Substitutions in a minibinder against a DUF2703 domain

The starting design is an 84-residue minibinder that rests its third helix and two strands against a DUF2703 domain-containing protein from a Thermoproteota archaeon. Structures and outcomes here are all computer predictions; none comes from an assay.

Target: MVSGKRGDLHAYSGTSCRFNTPHRKDKKEYWSINHMSAKVSVYYTPECPADEFLKELRETLSEAGISYEIEEIVLVSDDEAVEHKVLGVPTVRINGVDVDPNFEDKGIYKAACTRLYKWKGGVYSFPPKEMILEALKRLGVQK

Starting design: QMSIEDILRLVEAAASKFPNVEVELYEDGNIYLIMRDKNGNPQRIPIFGAKAYRDASEEEREKTRRELLDMLQRLFDWLVDEDQ

Co-folded model of the target and the binder:
Amino acid sequence: MVSGKRGDLHAYSGTSCRFNTPHRKDKKEYWSINHMSAKVSVYYTPECPADEFLKELRETLSEAGISYEIEEIVLVSDDEAVEHKVLGVPTVRINGVDVDPNFEDKGIYKAACTRLYKWKGGVYSFPPKEMILEALKRLGVQK
Amino acid sequence: QMSIEDILRLVEAAASKFPNVEVELYEDGNIYLIMRDKNGNPQRIPIFGAKAYRDASEEEREKTRRELLDMLQRLFDWLVDEDQ
Repeated sequence: MVSGKRGDLHAYSGTSCRFNTPHRKDKKEYWSINHMSAKVSVYYTPECPADEFLKELRETLSEAGISYEIEEIVLVSDDEAVEHKVLGVPTVRINGVDVDPNFEDKGIYKAACTRLYKWKGGVYSFPPKEMILEALKRLGVQK
Repeated sequence: QMSIEDILRLVEAAASKFPNVEVELYEDGNIYLIMRDKNGNPQRIPIFGAKAYRDASEEEREKTRRELLDMLQRLFDWLVDEDQ
């Protein structure tokens, strides 16, 4: 059982509304802020550590102006890769969806440092910043 | 049973098919591919970790070799597709 996640980035839930106006504009704005949130999952192994990427990821998500939570998952076996349906590491997901728009789940799951990213004429060992930013827009987290 | 030198020769042979791919070997035995994007900026891609390989059992070394070959094949398929 995994229970160590801090999920309380939505800290503004206790605001009371005492206005009797027929239009509830204030609740609309509050609700809109809560819809700009992302759970970002980063899967890696000790052999391909994510320290620098995680630092850059936090900067990217903060620049996007969204509420976010980063979940780090360290895989130590191929059985864990099967359980999480990970086709090599590093793997990055936003709300459970892979950030690479060209990702195909071919069903070959491995906890190996063999995942590469192709983006606009370049090859990268982690998702480049622009790929993450476009994923936020594509997945409806950022408008 | 491939040594780290044998791994390097394999990587160099595979990379020699692509003029824009360079192979760097570091003193610790780690191997990187250097590939330039369309703007000429070098991208260093780590492809082989020597310490983990030296510390591994022969069964784990064989798995690592297969995974390296699979990764190289996929990478070079991308490069061929870009040239078409």

On the helix, M71, L75 and W78 cover a largely nonpolar target patch around L116 and V123, and R74 hydrogen bonds to the backbone of target T114. Binder K63 and E82 form salt bridges with target D78 and K118, respectively. From the strands, M35 and I45 meet target V123, and Q43 meets target Y124. Substitutions always refer to the binder, and each mutant is compared with its parent, the best design so far.

K63E/M71R/R74K is expected to reduce affinity. No reliable pose emerges, so the reasons are inferred from the parent: E63 would face target D78 with a like charge, R71 would put a charge where methionine covers target T114 and L116, and K74 may not reproduce arginine's hydrogen bond.

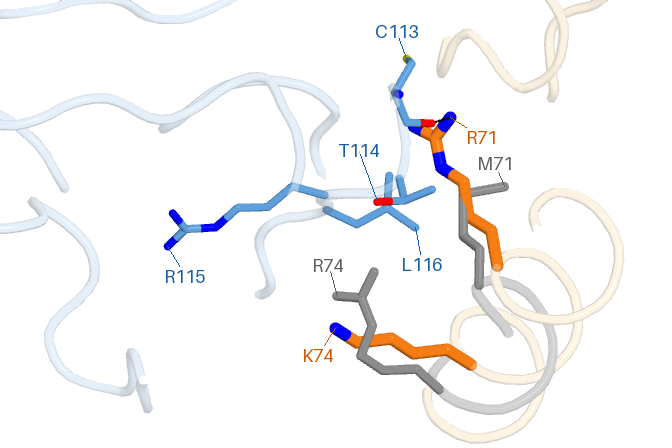
M71R/R74K near target T114 and L116, with old side chains in gray, new ones in orange and target residues in blue. Dashes in these pictures mark polar contacts in a single prediction; only those that persist from model to model count as bonds in the text.

D37E/L75V leaves the ranking essentially unchanged. Strand residue 37 only grazes the target as either acid. On the helix, the shorter V75 loses target L116 but keeps V123, suggesting that a smaller nonpolar side chain suffices there. The parent is retained.

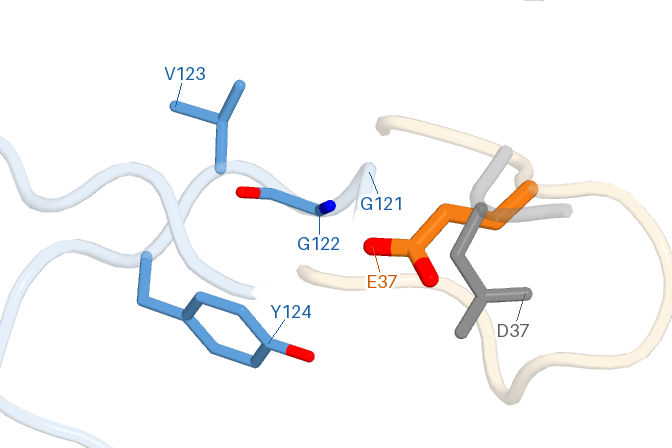
D37E beside target G121, G122 and Y124.

For K63E/E67S, the predicted effect is negative, and the complex cannot be modelled with confidence. Serine removes a helix charge that lay close to the similarly charged target D78, but E63 would introduce another while breaking the salt bridge.

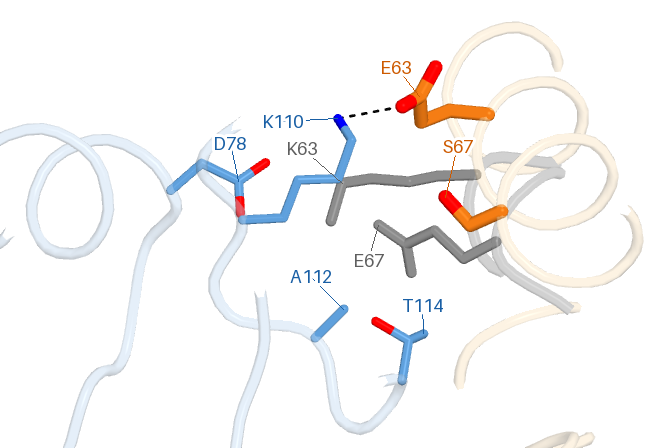
K63E/E67S with target D78, K110, A112 and T114.

K63E/E82R ranks worse, again without a dependable pose. Both charges are reversed, so the salt bridges to target D78 and K118 would become repulsive pairs. K63E is common to the unfavorable mutants so far, which makes it a suspect, although it is not tested alone.

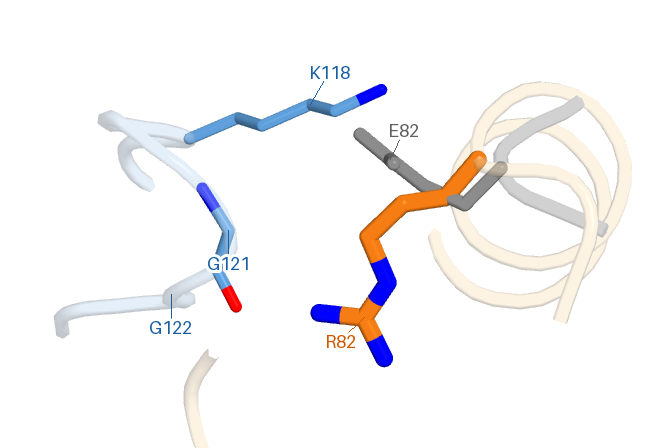
E82R near target K118, with the mutant laid onto the parent's pose.

Q1S/D70E is expected to enhance affinity and becomes the parent. Residue 1, in a loop, makes no lasting target contact before or after. On the helix, D70 brushes target K110, while E70 has no stable partner in this model. The contacts do not explain the gain.

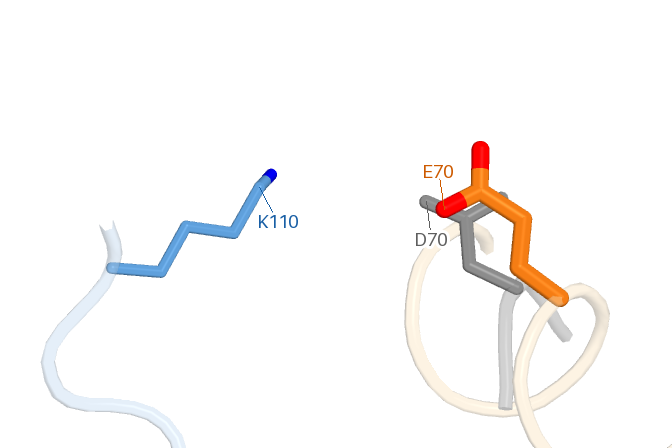
D70E and target K110.

W78Q/D81Y has a strongly negative predicted effect and yields no trustworthy pose. In the parent, W78 spreads its ring over target L116, Y117, K118 and V123, whereas its helix neighbor D81 only skims K118. Losing that broad surface to a smaller, polar glutamine is the likelier cause.

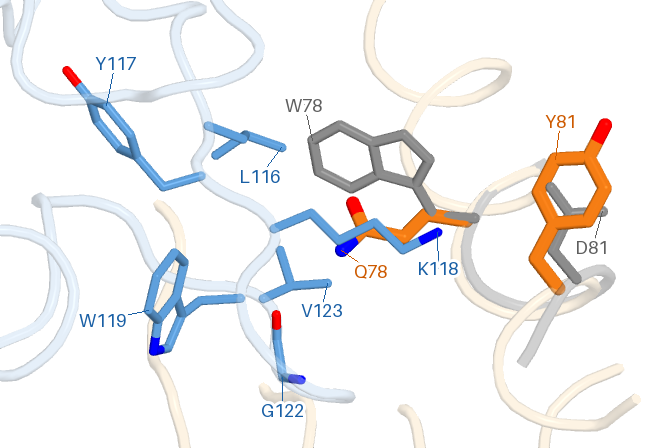
W78Q/D81Y near target L116, Y117, K118 and V123, with the mutant laid onto the parent's pose.

Q43S/P46Y/K63R ranks far better and is carried forward. On the third strand, P46 scarcely reaches the target, but Y46 lies against target P49 and C113, and its backbone hydrogen bonds to target S125. Proline lacks an amide hydrogen, so replacing it plausibly supplies a backbone donor as well as an aromatic surface. R63 preserves the salt bridge to target D78, S43 gives up glutamine's packing on target Y124, and binder A52 now meets target E47. Position 46 shows the clearest structural gain, though its share is not isolated.

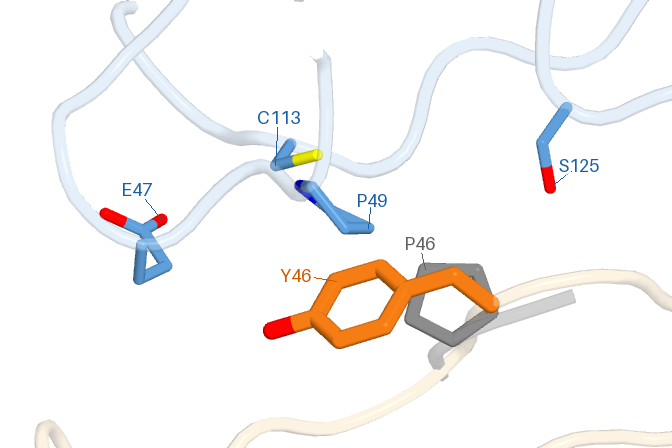
P46Y among target E47, P49, C113 and S125.

A52Y/M71L/R74Y is expected to reduce affinity. Y52, on the second helix, adds contact with target P46, and Y74 packs against target L116 and K118, hydrogen bonding to the latter. However, L71 and Y74 both let go of target T114. Binder E67, which in this parent forms a salt bridge with target K110, loses it and sits near the acidic target E47. These losses appear to outweigh the added contacts.

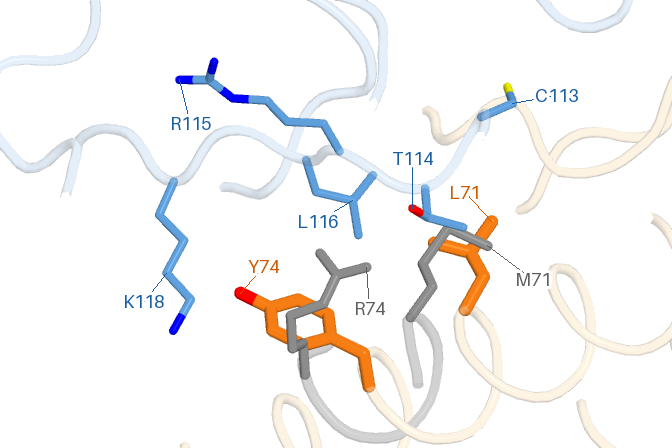
M71L/R74Y with target T114, L116 and K118.

With I45V/R63Q, the predicted effect is negative. V45 holds on to target V123 and adds Y124, but the neutral Q63 loses the salt bridge to target D78, and binder E67 slips off target A112. The result is consistent with a preference for positive charge at position 63.

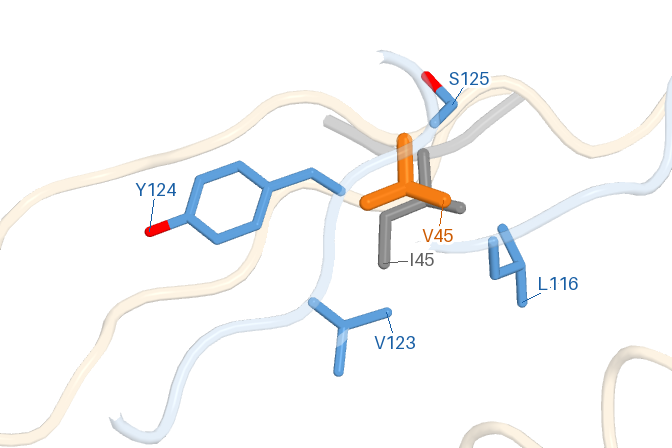
I45V beside target V123 and Y124.

E67S/R74I ranks far worse. Serine gives up glutamate's salt bridge to target K110 and most of its packing, and isoleucine's side chain cannot hydrogen bond to target T114. Binder Y46 also loses target C113, and M71 loses T114, suggesting that the grip on this whole target loop loosens.

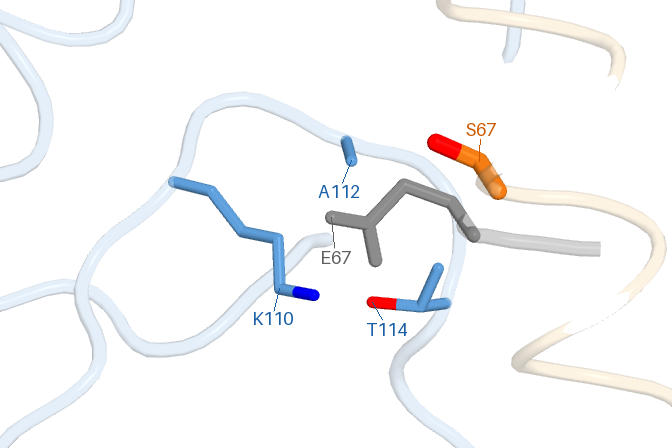
E67S near target K110, A112 and T114.

R74Q/L75N is expected to reduce affinity sharply. The binder adopts a different pose, with Q74 hydrogen bonding to the backbone of target L87 and N75 to that of target T114 and L116. Asparagine no longer covers target V123, as leucine and valine both do, and the new polar contacts seem a poor exchange.

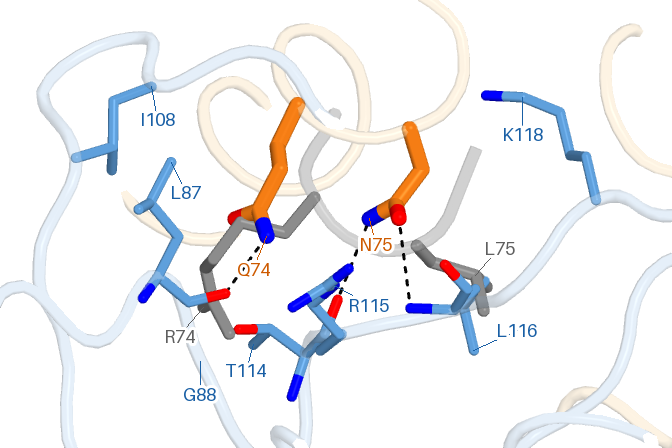
R74Q/L75N with target L87, T114 and L116, the parent binder laid onto the new pose.

For I45F/R74K, the predicted effect is strongly negative, and placement of the binder is uncertain. Phenylalanine may be too bulky for the space isoleucine fills against target V123, while lysine may weaken the hydrogen bond to target T114. Their effects cannot be separated.

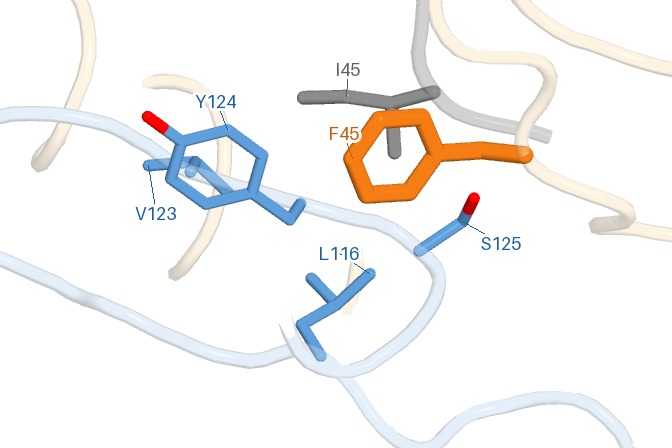
I45F near target L116, V123 and Y124.

I45Q/Y46N ranks worse. With both strand residues small or flexible and polar, the pose shifts: Q45 leaves target V123 to hydrogen bond with the backbone of target C113, and N46 has no persistent contact. Binder F18 and N20 move onto target V123 and G122, but A52, R74 and L75 lose their partners. The parent's nonpolar packing probably helps fix its position.

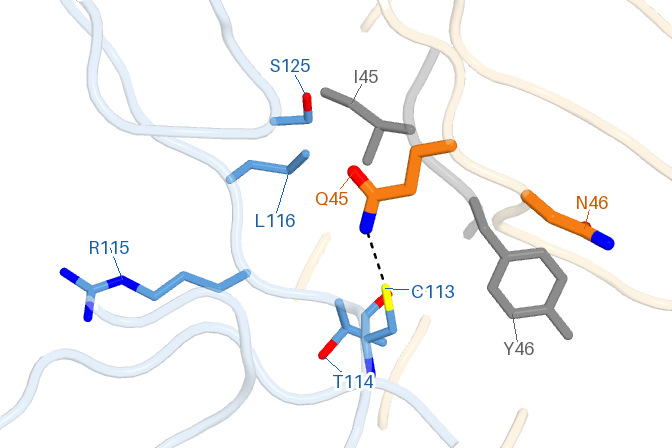
I45Q/Y46N with target C113 and S125, the parent binder laid onto the new pose.

Y46W/R74T/E82D has little predicted effect, and the parent stays. W46 keeps tyrosine's contacts and also reaches target E47, while D82 maintains the salt bridge to target K118. T74 loses the hydrogen bond to target T114, so that bond is either dispensable or offset here, perhaps by the larger ring at 46.

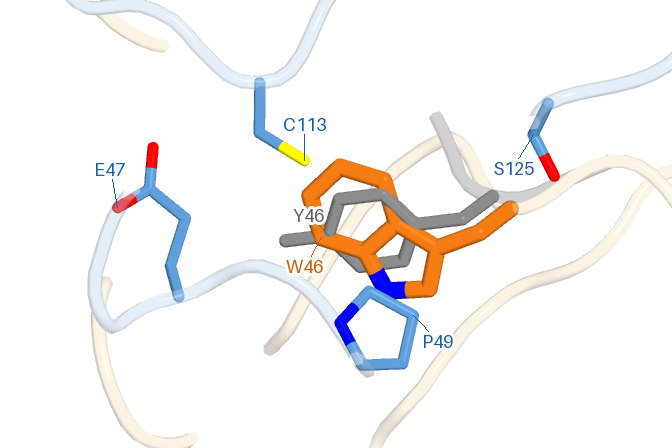
W46 from Y46W among target E47, P49, C113 and S125.

Y32F/E67L/E70R is expected to reduce affinity greatly, and gives no credible pose. In the parent, both E67 and E70 form salt bridges with target K110. Leucine removes one negative charge and arginine reverses the other, which probably matters more than the hydroxyl lost from Y32, a strand residue in only light contact with target P49.

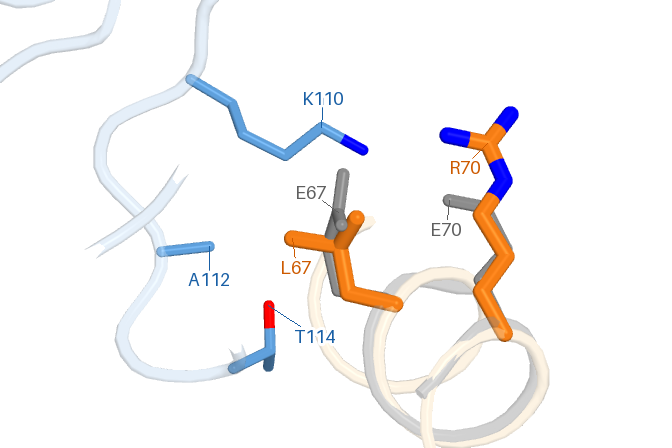
E67L/E70R near target K110 and A112, with the mutant laid onto the parent's pose.

M35V/E82I ranks better and becomes the parent. V35, on the second strand, withdraws from target V123. I82 trades the salt bridge with target K118 for packing against target G121, where the absence of a side chain leaves room for close approach. Binder R74 also comes near the positive target K110. The new packing may help, but the contacts explain the gain only in part.

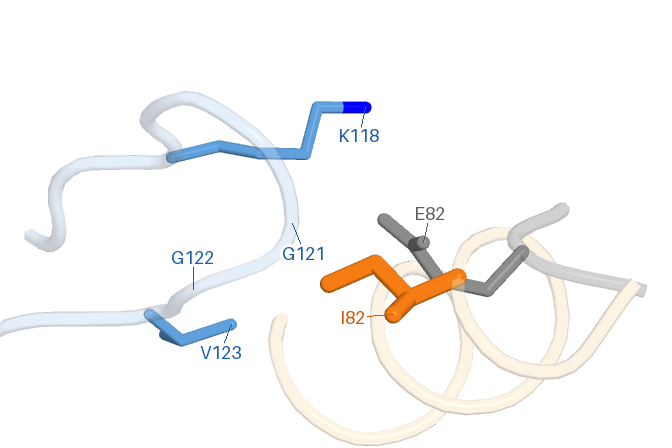
E82I with target K118 and G121.

With Y46V/R74Q, the predicted effect is strongly negative. V46 loses target P49 and C113 and the backbone hydrogen bond to S125, while Q74 loses the bond to target T114. A new salt bridge from binder D81 to target K118 does not compensate. Since R74T is tolerated alongside W46, the missing aromatic ring is the stronger suspect.

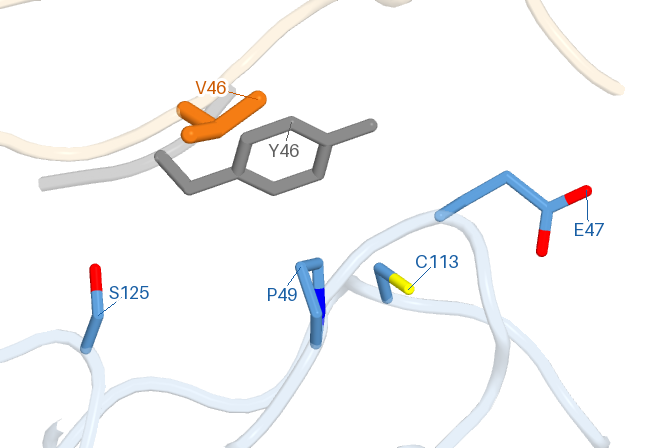
Y46V among target E47, P49, C113 and S125.

The best design overall is Q1S/M35V/Q43S/P46Y/K63R/D70E/E82I, which ranks far better than the start and has a confidently predicted interface. In its model, binder S43 hydrogen bonds to the backbone of target V123 and rests on Y124, and binder R44 forms a salt bridge with target E52.

Final design: SMSIEDILRLVEAAASKFPNVEVELYEDGNIYLIVRDKNGNPSRIYIFGAKAYRDASEEERERTRRELLEMLQRLFDWLVDIDQ

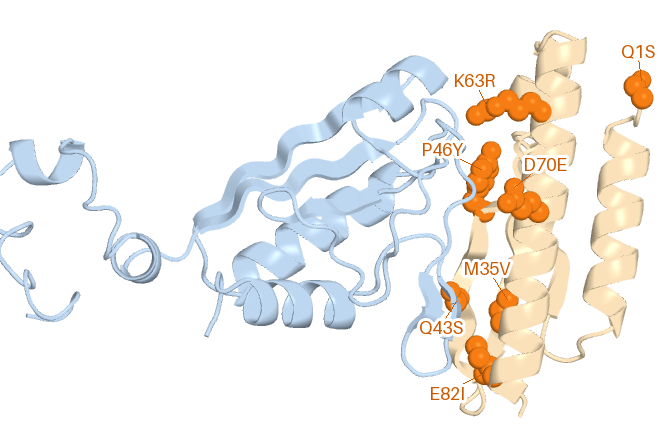
The final complex, with the target in pale blue, the binder in pale orange and side chains that differ from the start as orange spheres.

Against this target, the predictions favor a nonpolar center, with binder I45, M71, L75 and W78 covering the patch around target L116 and V123; valine is tolerated at 75. Beside it, they favor a large aromatic residue at binder position 46, against target P49 and C113, with its backbone bonded to target S125. Around the edge, they favor lysine or arginine at 63 facing target D78, and glutamates at 67 and 70 facing target K110. Arginine at 74, bonded to the target T114 backbone, is the safest choice, though not indispensable, and isoleucine can replace the salt bridge at 82.

The predictions disfavor polar residues in the center, phenylalanine at 45, small side chains at 46, and removing or reversing the charges at 63, 67 and 70. Because every mutant combines substitutions, each of these preferences is an inference.